# Nanobody substitutions against a UPF0225 protein

The nanobody covers a surface of loops, strands and a little helix, mixing aromatic, aliphatic, polar and acidic side chains. Its target is the UPF0225 protein SAMN05660443_0584 from Gammaproteobacteria.

Target: MVTQPNHFCPCSSNKDYGLCCQPLHEGEAARTPEQLMRSRYTAYVLQLSDYLLATWHPDTRPEQLDLSSSPDWQGLDIVSYSQQGTQGRVHFKAWYQGGKGPECIEEESRFIKQKGRWYYLNGLIR

Starting nanobody: QVQLVETGGGLVQPGGSLRLSCTASGFPFRLFYMNWVRQAPGKGLEWLSRIRSDGSSTKYADSVKGRFTISRDNAKNTLYLQMNSLQPDDTAVYFCARNARPFIVTSDDLASWGQGTQVTVSS

Predicted structure:
Amino acid sequence: MVTQPNHFCPCSSNKDYGLCCQPLHEGEAARTPEQLMRSRYTAYVLQLSDYLLATWHPDTRPEQLDLSSSPDWQGLDIVSYSQQGTQGRVHFKAWYQGGKGPECIEEESRFIKQKGRWYYLNGLIR
Amino acid sequence: QVQLVETGGGLVQPGGSLRLSCTASGFPFRLFYMNWVRQAPGKGLEWLSRIRSDGSSTKYADSVKGRFTISRDNAKNTLYLQMNSLQPDDTAVYFCARNARPFIVTSDDLASWGQGTQVTVSS
């Protein structure tokens, strides 16, 4: 059973969750690598482990994901993105509360489209 | 850039103890599971231990269980390995290693390594 928040999507799109990431969390295929990235960020915020694993490419999917130690996520900045056919890249900053103020994970992520669906492949974390 | 720097190796007698340190920079250390691995002369890599991002859970290979203790200090971005009851078979280069991504538990996909520190156990 999916709980539906009544407020803006955590992914910082300024859209309601129900009109942004929720349809993807409920089974709709992402149309772009950026849309997939936004939905995966929101899944980290909402601790949707099954969604994260399902959208991870099987070749790179981890066996176990431990979200219980997640930081207080504060937002997502998409720095840039590109797509060439079935390959995509998204450069983003995911902000969280650190010990001395806001900190971020900065990543250059790669995505691949297979059988009509985009998957997270891997990324370089800074 | 991601950097992991191991220190604390050296020559020790059988039965002795050493404490290894690994200082991390260039990534959000507190979000990653961290590991110790070693490579003995002429051998492949051996995974030894991992520790949860907040330090609350640890796992050890059978070869070191009860003798080695992994710990971390997230305020100092430092990983530790306390090694007790050292024997000649523990002679190796010891590396700290980061899991590929935050929140990943298993050690199958270690992405970043230090340059290692030599531990030699001999009389």

All structures and binding effects here are computed, not measured, and may be mistaken. Numbering runs sequentially along each chain, not by an antibody scheme. Residues are the binder's unless marked as the target's. Each mutant is made from, and compared with, the working design, the best so far.

## F103Y, I104V

In CDR3, F103 nestles among target Y44, L67, S70, P71 and W73, while I104 touches target P62. For binding, is this mutant an upgrade or a downgrade?

Result: A large predicted downgrade. No reliable binding mode emerges. The largely hydrophobic pocket may not accommodate tyrosine's hydroxyl, though neither substitution is tested alone.

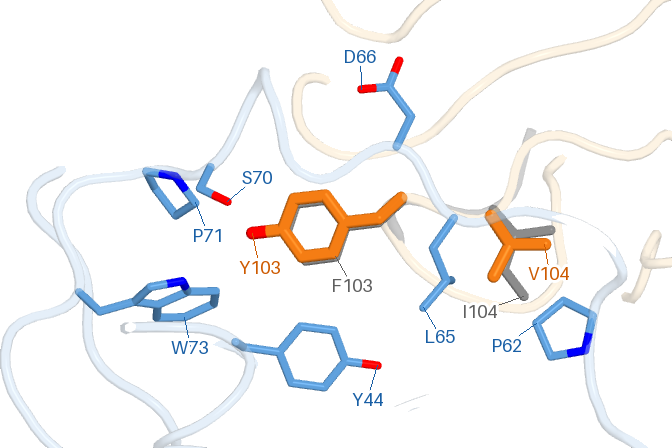
F103Y and I104V near target Y44, P62 and W73, with old side chains gray, new ones orange and target residues blue. Each close-up shows one of several predicted models, with close polar atoms joined by dashes; a bond that most other predictions lack is treated as absent in the text.

## F27E, L31F, S53V

In CDR1, F27 has no steady partner and L31 touches target P71, Y96 and I105. CDR2's S53 hydrogen-bonds to target S69. True or false: these substitutions weaken binding.

Result: True, predicted binding falls sharply. E27 only grazes the target, F31 loses target P71, and V53 cannot make serine's hydrogen bond. These losses probably add up.

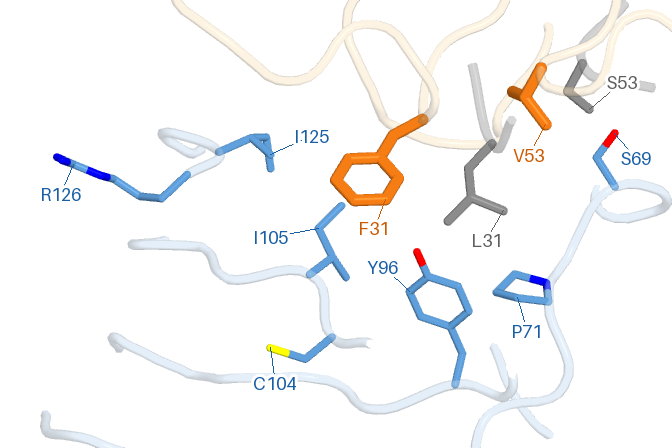
L31F and S53V near target S69, P71 and Y96.

## V105P, T106S

In CDR3, V105 touches target Q64 and D66, pairing backbones with the former. T106 grazes target E63. Imagine both replaced: how would affinity compare?

Result: Comparable predicted affinity, so neither is kept. Proline, lacking an amide hydrogen, loses the backbone bond but still touches target Q64, suggesting that bond is dispensable.

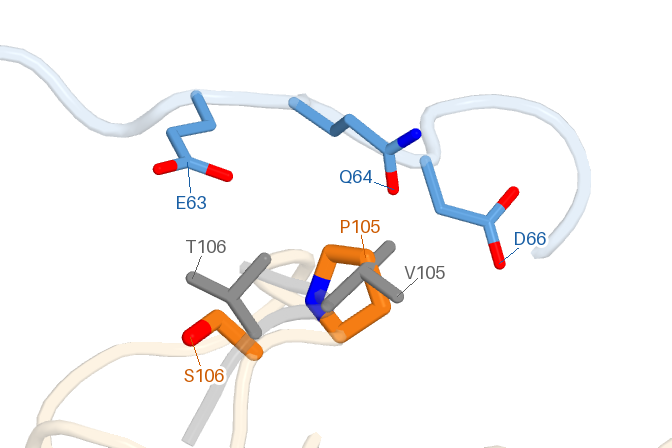
V105P and T106S near target E63 and Q64.

## G26W, R30W, R52K

CDR1's G26 and R30 only brush the target. CDR2's R52 forms a salt bridge with target D66 and hydrogen-bonds to target S68. Upgrade or downgrade?

Result: A predicted downgrade. K52 keeps both bonds, W30 meets target P71 and Y96, and W26 finds no partner. Y33 loses its packing against target D66, perhaps because added bulk shifts CDR1.

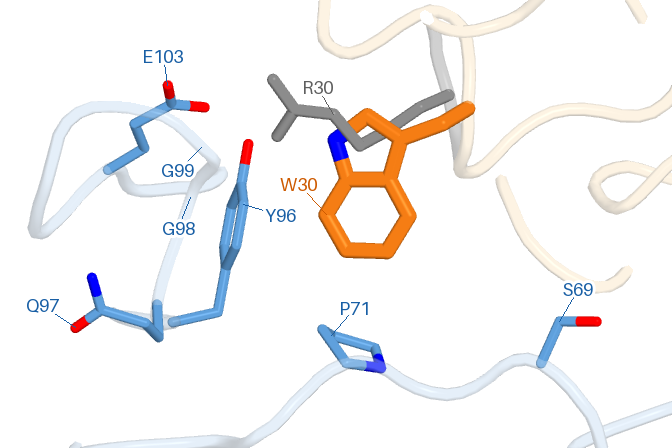
R30W near target P71 and Y96.

## Y33Q, R52Y, R101P

CDR1's Y33 and CDR2's R52 bond to target D66. CDR3's R101 contacts target W56 and Y120 and pairs with target E107. True or false: this mutant binds less well.

Result: True, far less well in the prediction. No dependable complex forms, plausibly because two salt bridges disappear while proline constrains CDR3.

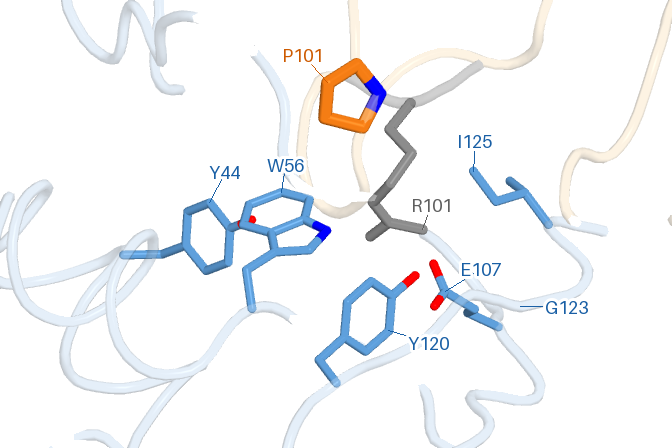
R101P near target W56, E107 and Y120.

## R30K, Y33F, N99P, R101E

R30 grazes target Y96 and E103, Y33 hydrogen-bonds to target D66, and R101 pairs with target E107. CDR3's N99 has no steady partner. How would affinity compare?

Result: Higher predicted affinity, and all four enter the working design. K30 rests on target Y96 and forms a salt bridge with target E103, F33 keeps its packing, and P99 may stiffen the loop. E101 retains target W56 and Y120 but faces the like charge of target E107, so its contacts do not explain the gain.

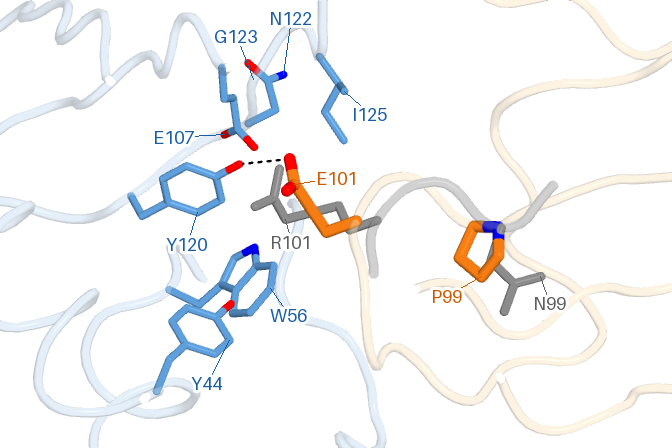
R101E and N99P with target W56, E107 and Y120.

## R52G, E101R

R52 bonds to target D66 and S68, while E101 contacts target W56 and Y120. Is replacing both an upgrade or a downgrade?

Result: A computed downgrade. R101 regains the salt bridge to target E107, but G52 loses both of arginine's bonds, a likely cost.

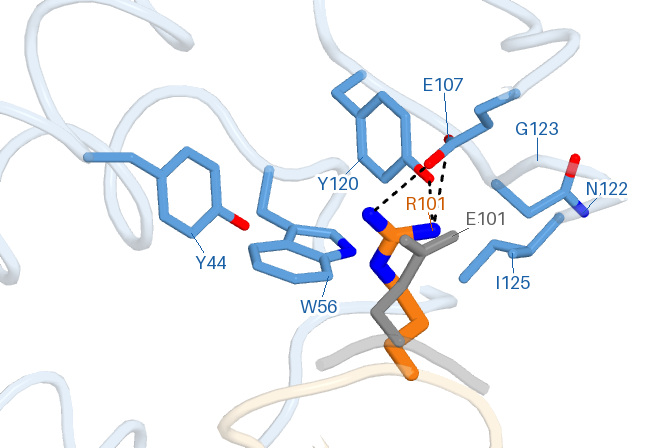
E101R near target E107 and Y120.

## G26W, P28V

In CDR1, G26 skims target I125 and R126, and P28 rests on target I105. True or false: binding suffers.

Result: True, modelled binding is weaker. W26 makes no lasting contact and V28 only grazes the surface. Glycine and proline may give this loop a suitable shape.

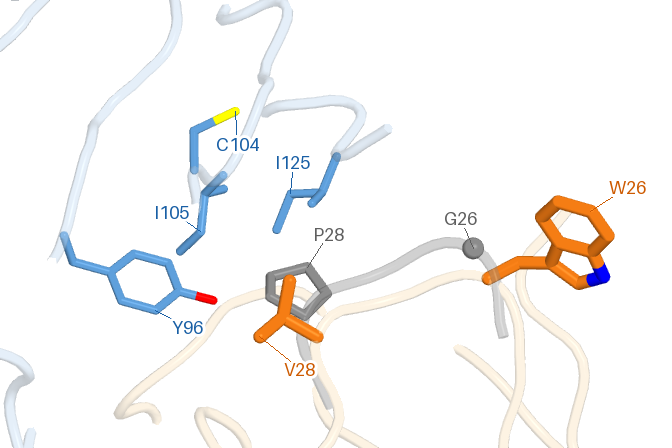
P28V and G26W with target Y96, I105 and I125.

## R52K, I104V

R52 holds target D66 and S68, and I104 touches target W56 and P62. With both side chains trimmed, how would affinity compare?

Result: Higher computed affinity, and both are kept. K52 preserves both bonds, V104 still meets target P62, and L31 regains target I105. Smaller side chains of similar chemistry may seat the loops better. This also casts suspicion on F103Y and the tryptophans, their earlier companions.

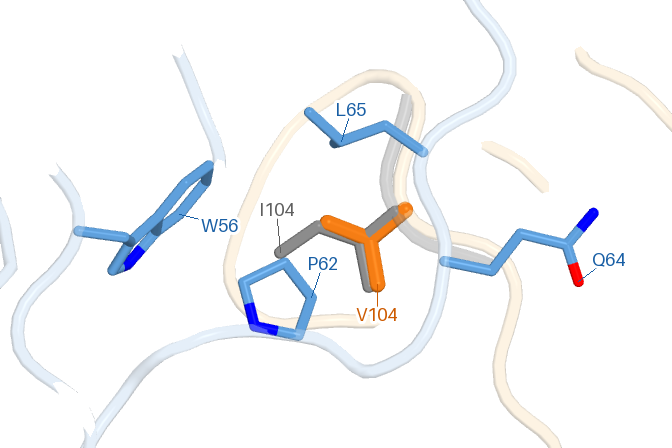
I104V near target W56, P62 and L65.

## S53G, P102G

S53 hydrogen-bonds to target S69, and CDR3's P102 lies against target I125. Are two glycines an upgrade or a downgrade?

Result: A large predicted downgrade. The binder cannot be placed reliably. Glycine removes both side chains and probably loosens the loops.

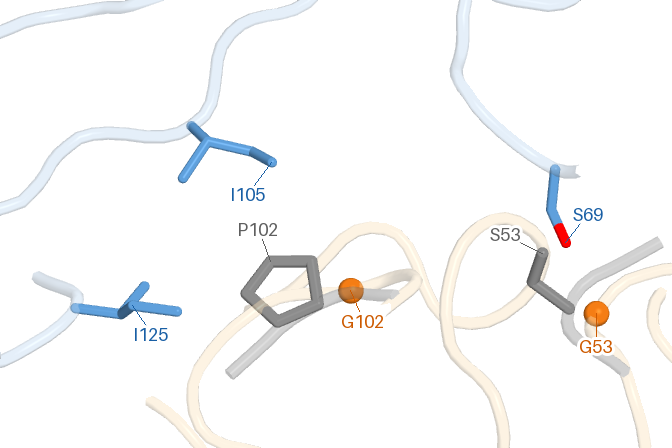
P102G and S53G with target S69, I105 and I125.

## S53N, S107D, A111G

S53 bonds to target S69, whereas CDR3's S107 and A111 lack steady partners. True or false: this mutant binds less well.

Result: False; it is predicted to bind better, and all three carry forward. N53 hydrogen-bonds to the backbone of target S69, and D54 gains a bond to the same residue. That network may explain the gain, though the CDR3 substitutions could contribute indirectly.

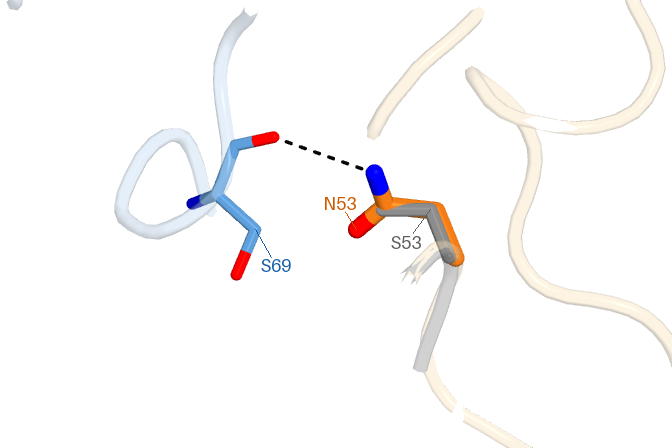
S53N beside target S69.

## F33G, N53D

F33 leans on target D66, and N53 bonds to the backbone of target S69. Imagine both replaced: how would affinity compare?

Result: Lower predicted affinity. D53 bonds to target S69, but D54 no longer does, and G33 loses contact. The missing ring or the extra charge near an acidic loop could be responsible.

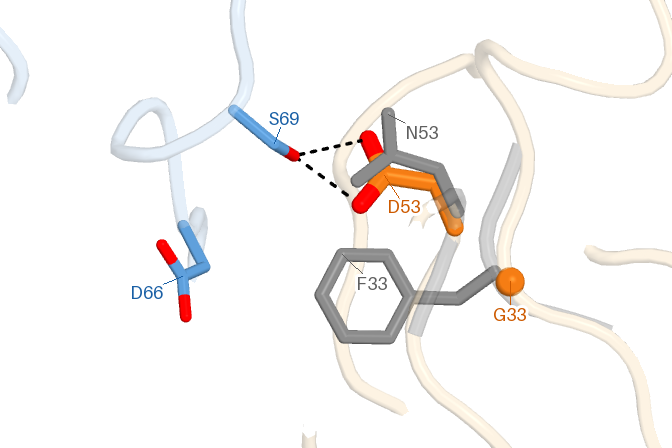
N53D and F33G with target D66 and S69.

## P28A, P99N, E101R

P28 touches target I105, P99 has no steady partner, and E101 contacts target W56 and Y120. Upgrade or downgrade?

Result: A large modelled downgrade. A28 shifts to target Y96 and R101 pairs with target E107, but K30 loses its salt bridge. Removing two prolines may relax useful loop shapes.

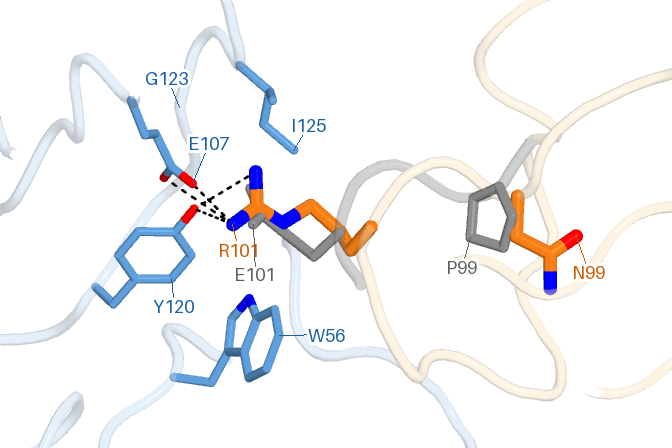
E101R and P99N with target W56, E107 and Y120.

## P28I, F33Y, R98F, F103R

P28 touches target I105, F33 touches target D66, CDR3's R98 brushes target I125, and F103 fills its pocket. True or false: binding weakens.

Result: True, and the predicted drop is large. No trustworthy complex emerges. Burying arginine's charge in a hydrophobic pocket is a likely, though unisolated, cause.

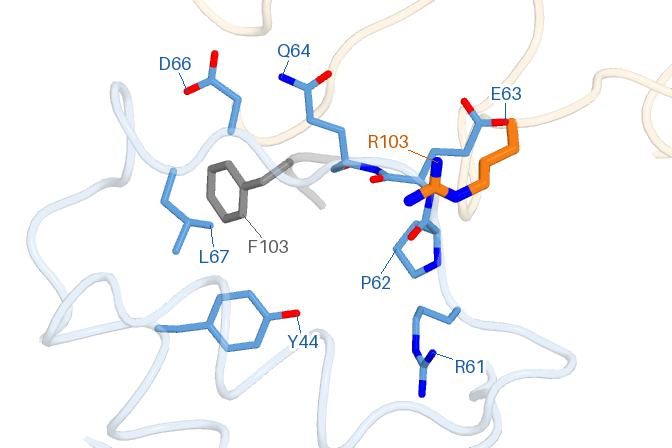
F103R, laid onto the working design's pose, near target Y44, D66 and L67.

## E101Q, F103G, D108T

E101 contacts target W56 and Y120, F103 occupies the pocket and pairs backbones with target D66, and CDR3's D108 has no steady partner. How would affinity compare?

Result: Far lower predicted affinity. Q101 keeps both partners. G103 retains the backbone bond but loses all pocket packing, suggesting that the ring is what matters.

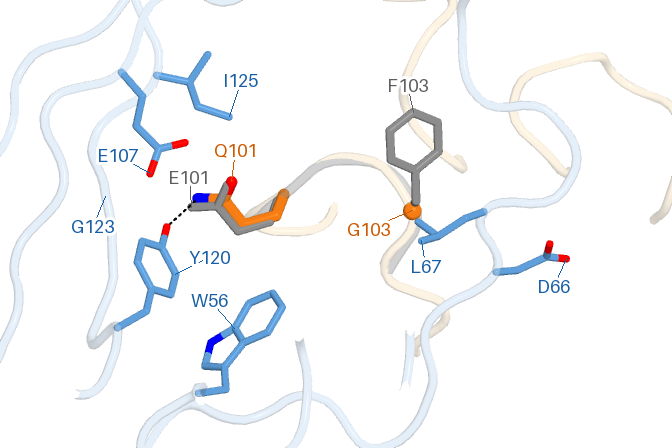
F103G and E101Q near target D66, L67 and Y120.

## G26N, F103I, V105S

G26 skims target R126, F103 sits in the pocket, and V105 lies along target Q64. Upgrade or downgrade?

Result: A steep predicted downgrade, with no reliable placement. Branched isoleucine may fit poorly where a flat ring sat, and serine offers less packing surface than valine.

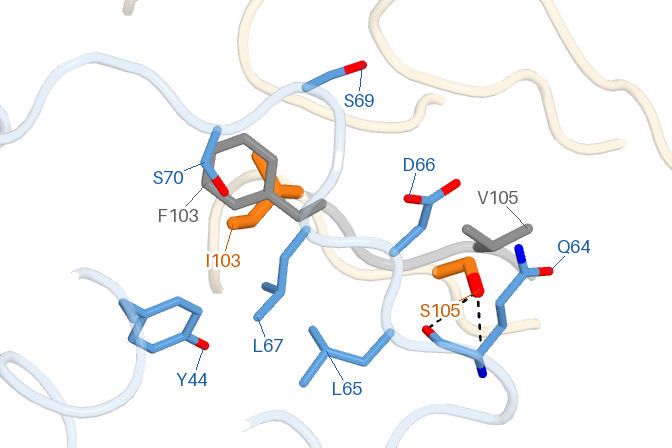
F103I and V105S near target Y44, Q64 and L67.

## F33Y, E101R, D108G

F33 touches target D66, E101 sits near target E107, and D108 makes no lasting contact. True or false: this mutant binds less well.

Result: True, computed binding declines. Y33 adds a hydrogen bond to target D66, R101 bonds to target E107 and the backbone of target G123, and G108 has no partner. Apart from lost packing on target Y120, the contacts do not explain the decline.

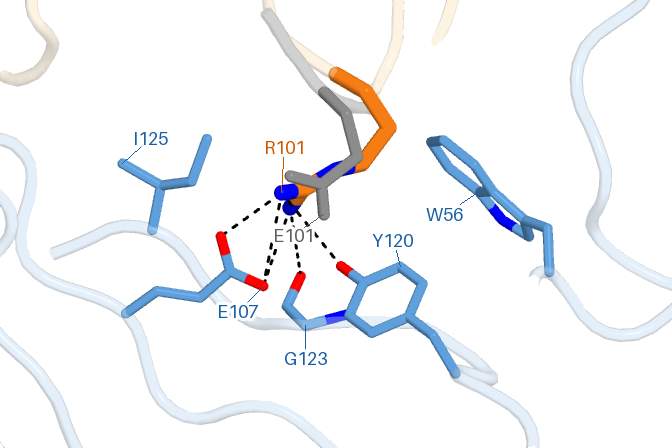
E101R near target E107, Y120 and G123.

## The final design

The best design carries R30K, Y33F, R52K, S53N, N99P, R101E, I104V, S107D and A111G. It is predicted to bind far better than the start, through a confidently modelled interface.

Final nanobody: QVQLVETGGGLVQPGGSLRLSCTASGFPFKLFFMNWVRQAPGKGLEWLSRIKNDGSSTKYADSVKGRFTISRDNAKNTLYLQMNSLQPDDTAVYFCARPAEPFVVTDDDLGSWGQGTQVTVSS

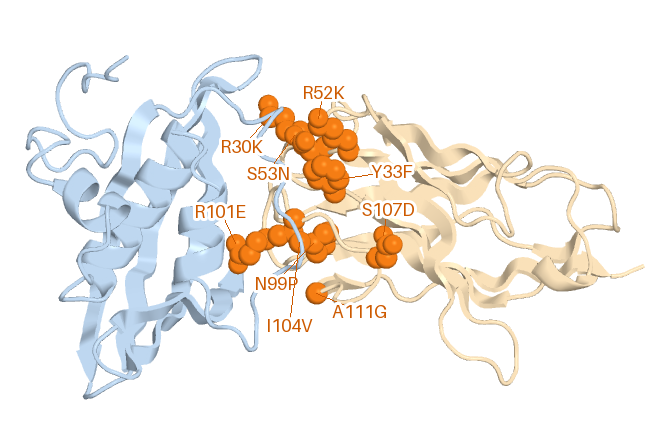
The final complex, target pale blue and binder pale orange, with side chains that differ from the start as orange spheres.

## What this target wants

The predictions favor phenylalanine at binder position 103, in the pocket of target Y44, L67, P71 and W73. Every mutant replacing it fares far worse, though each carries other substitutions. Around it, nonpolar P28, L31, F32, P102, V104 and V105 supply packing.

They also favor F33 and positively charged K52 against target D66, hydrogen-bonding N53 and D54 at target S69, and K30 opposite target E103. E101 suits target W56 and Y120 despite the nearby negative charge. Every mutant restoring arginine there gains a salt bridge yet fares worse, so an attractive contact does not guarantee improvement.

The predictions discourage glycine in place of contacting side chains, tryptophan at binder position 26, and removing binder prolines 28, 99 and 102, although these lessons all rest on combined substitutions.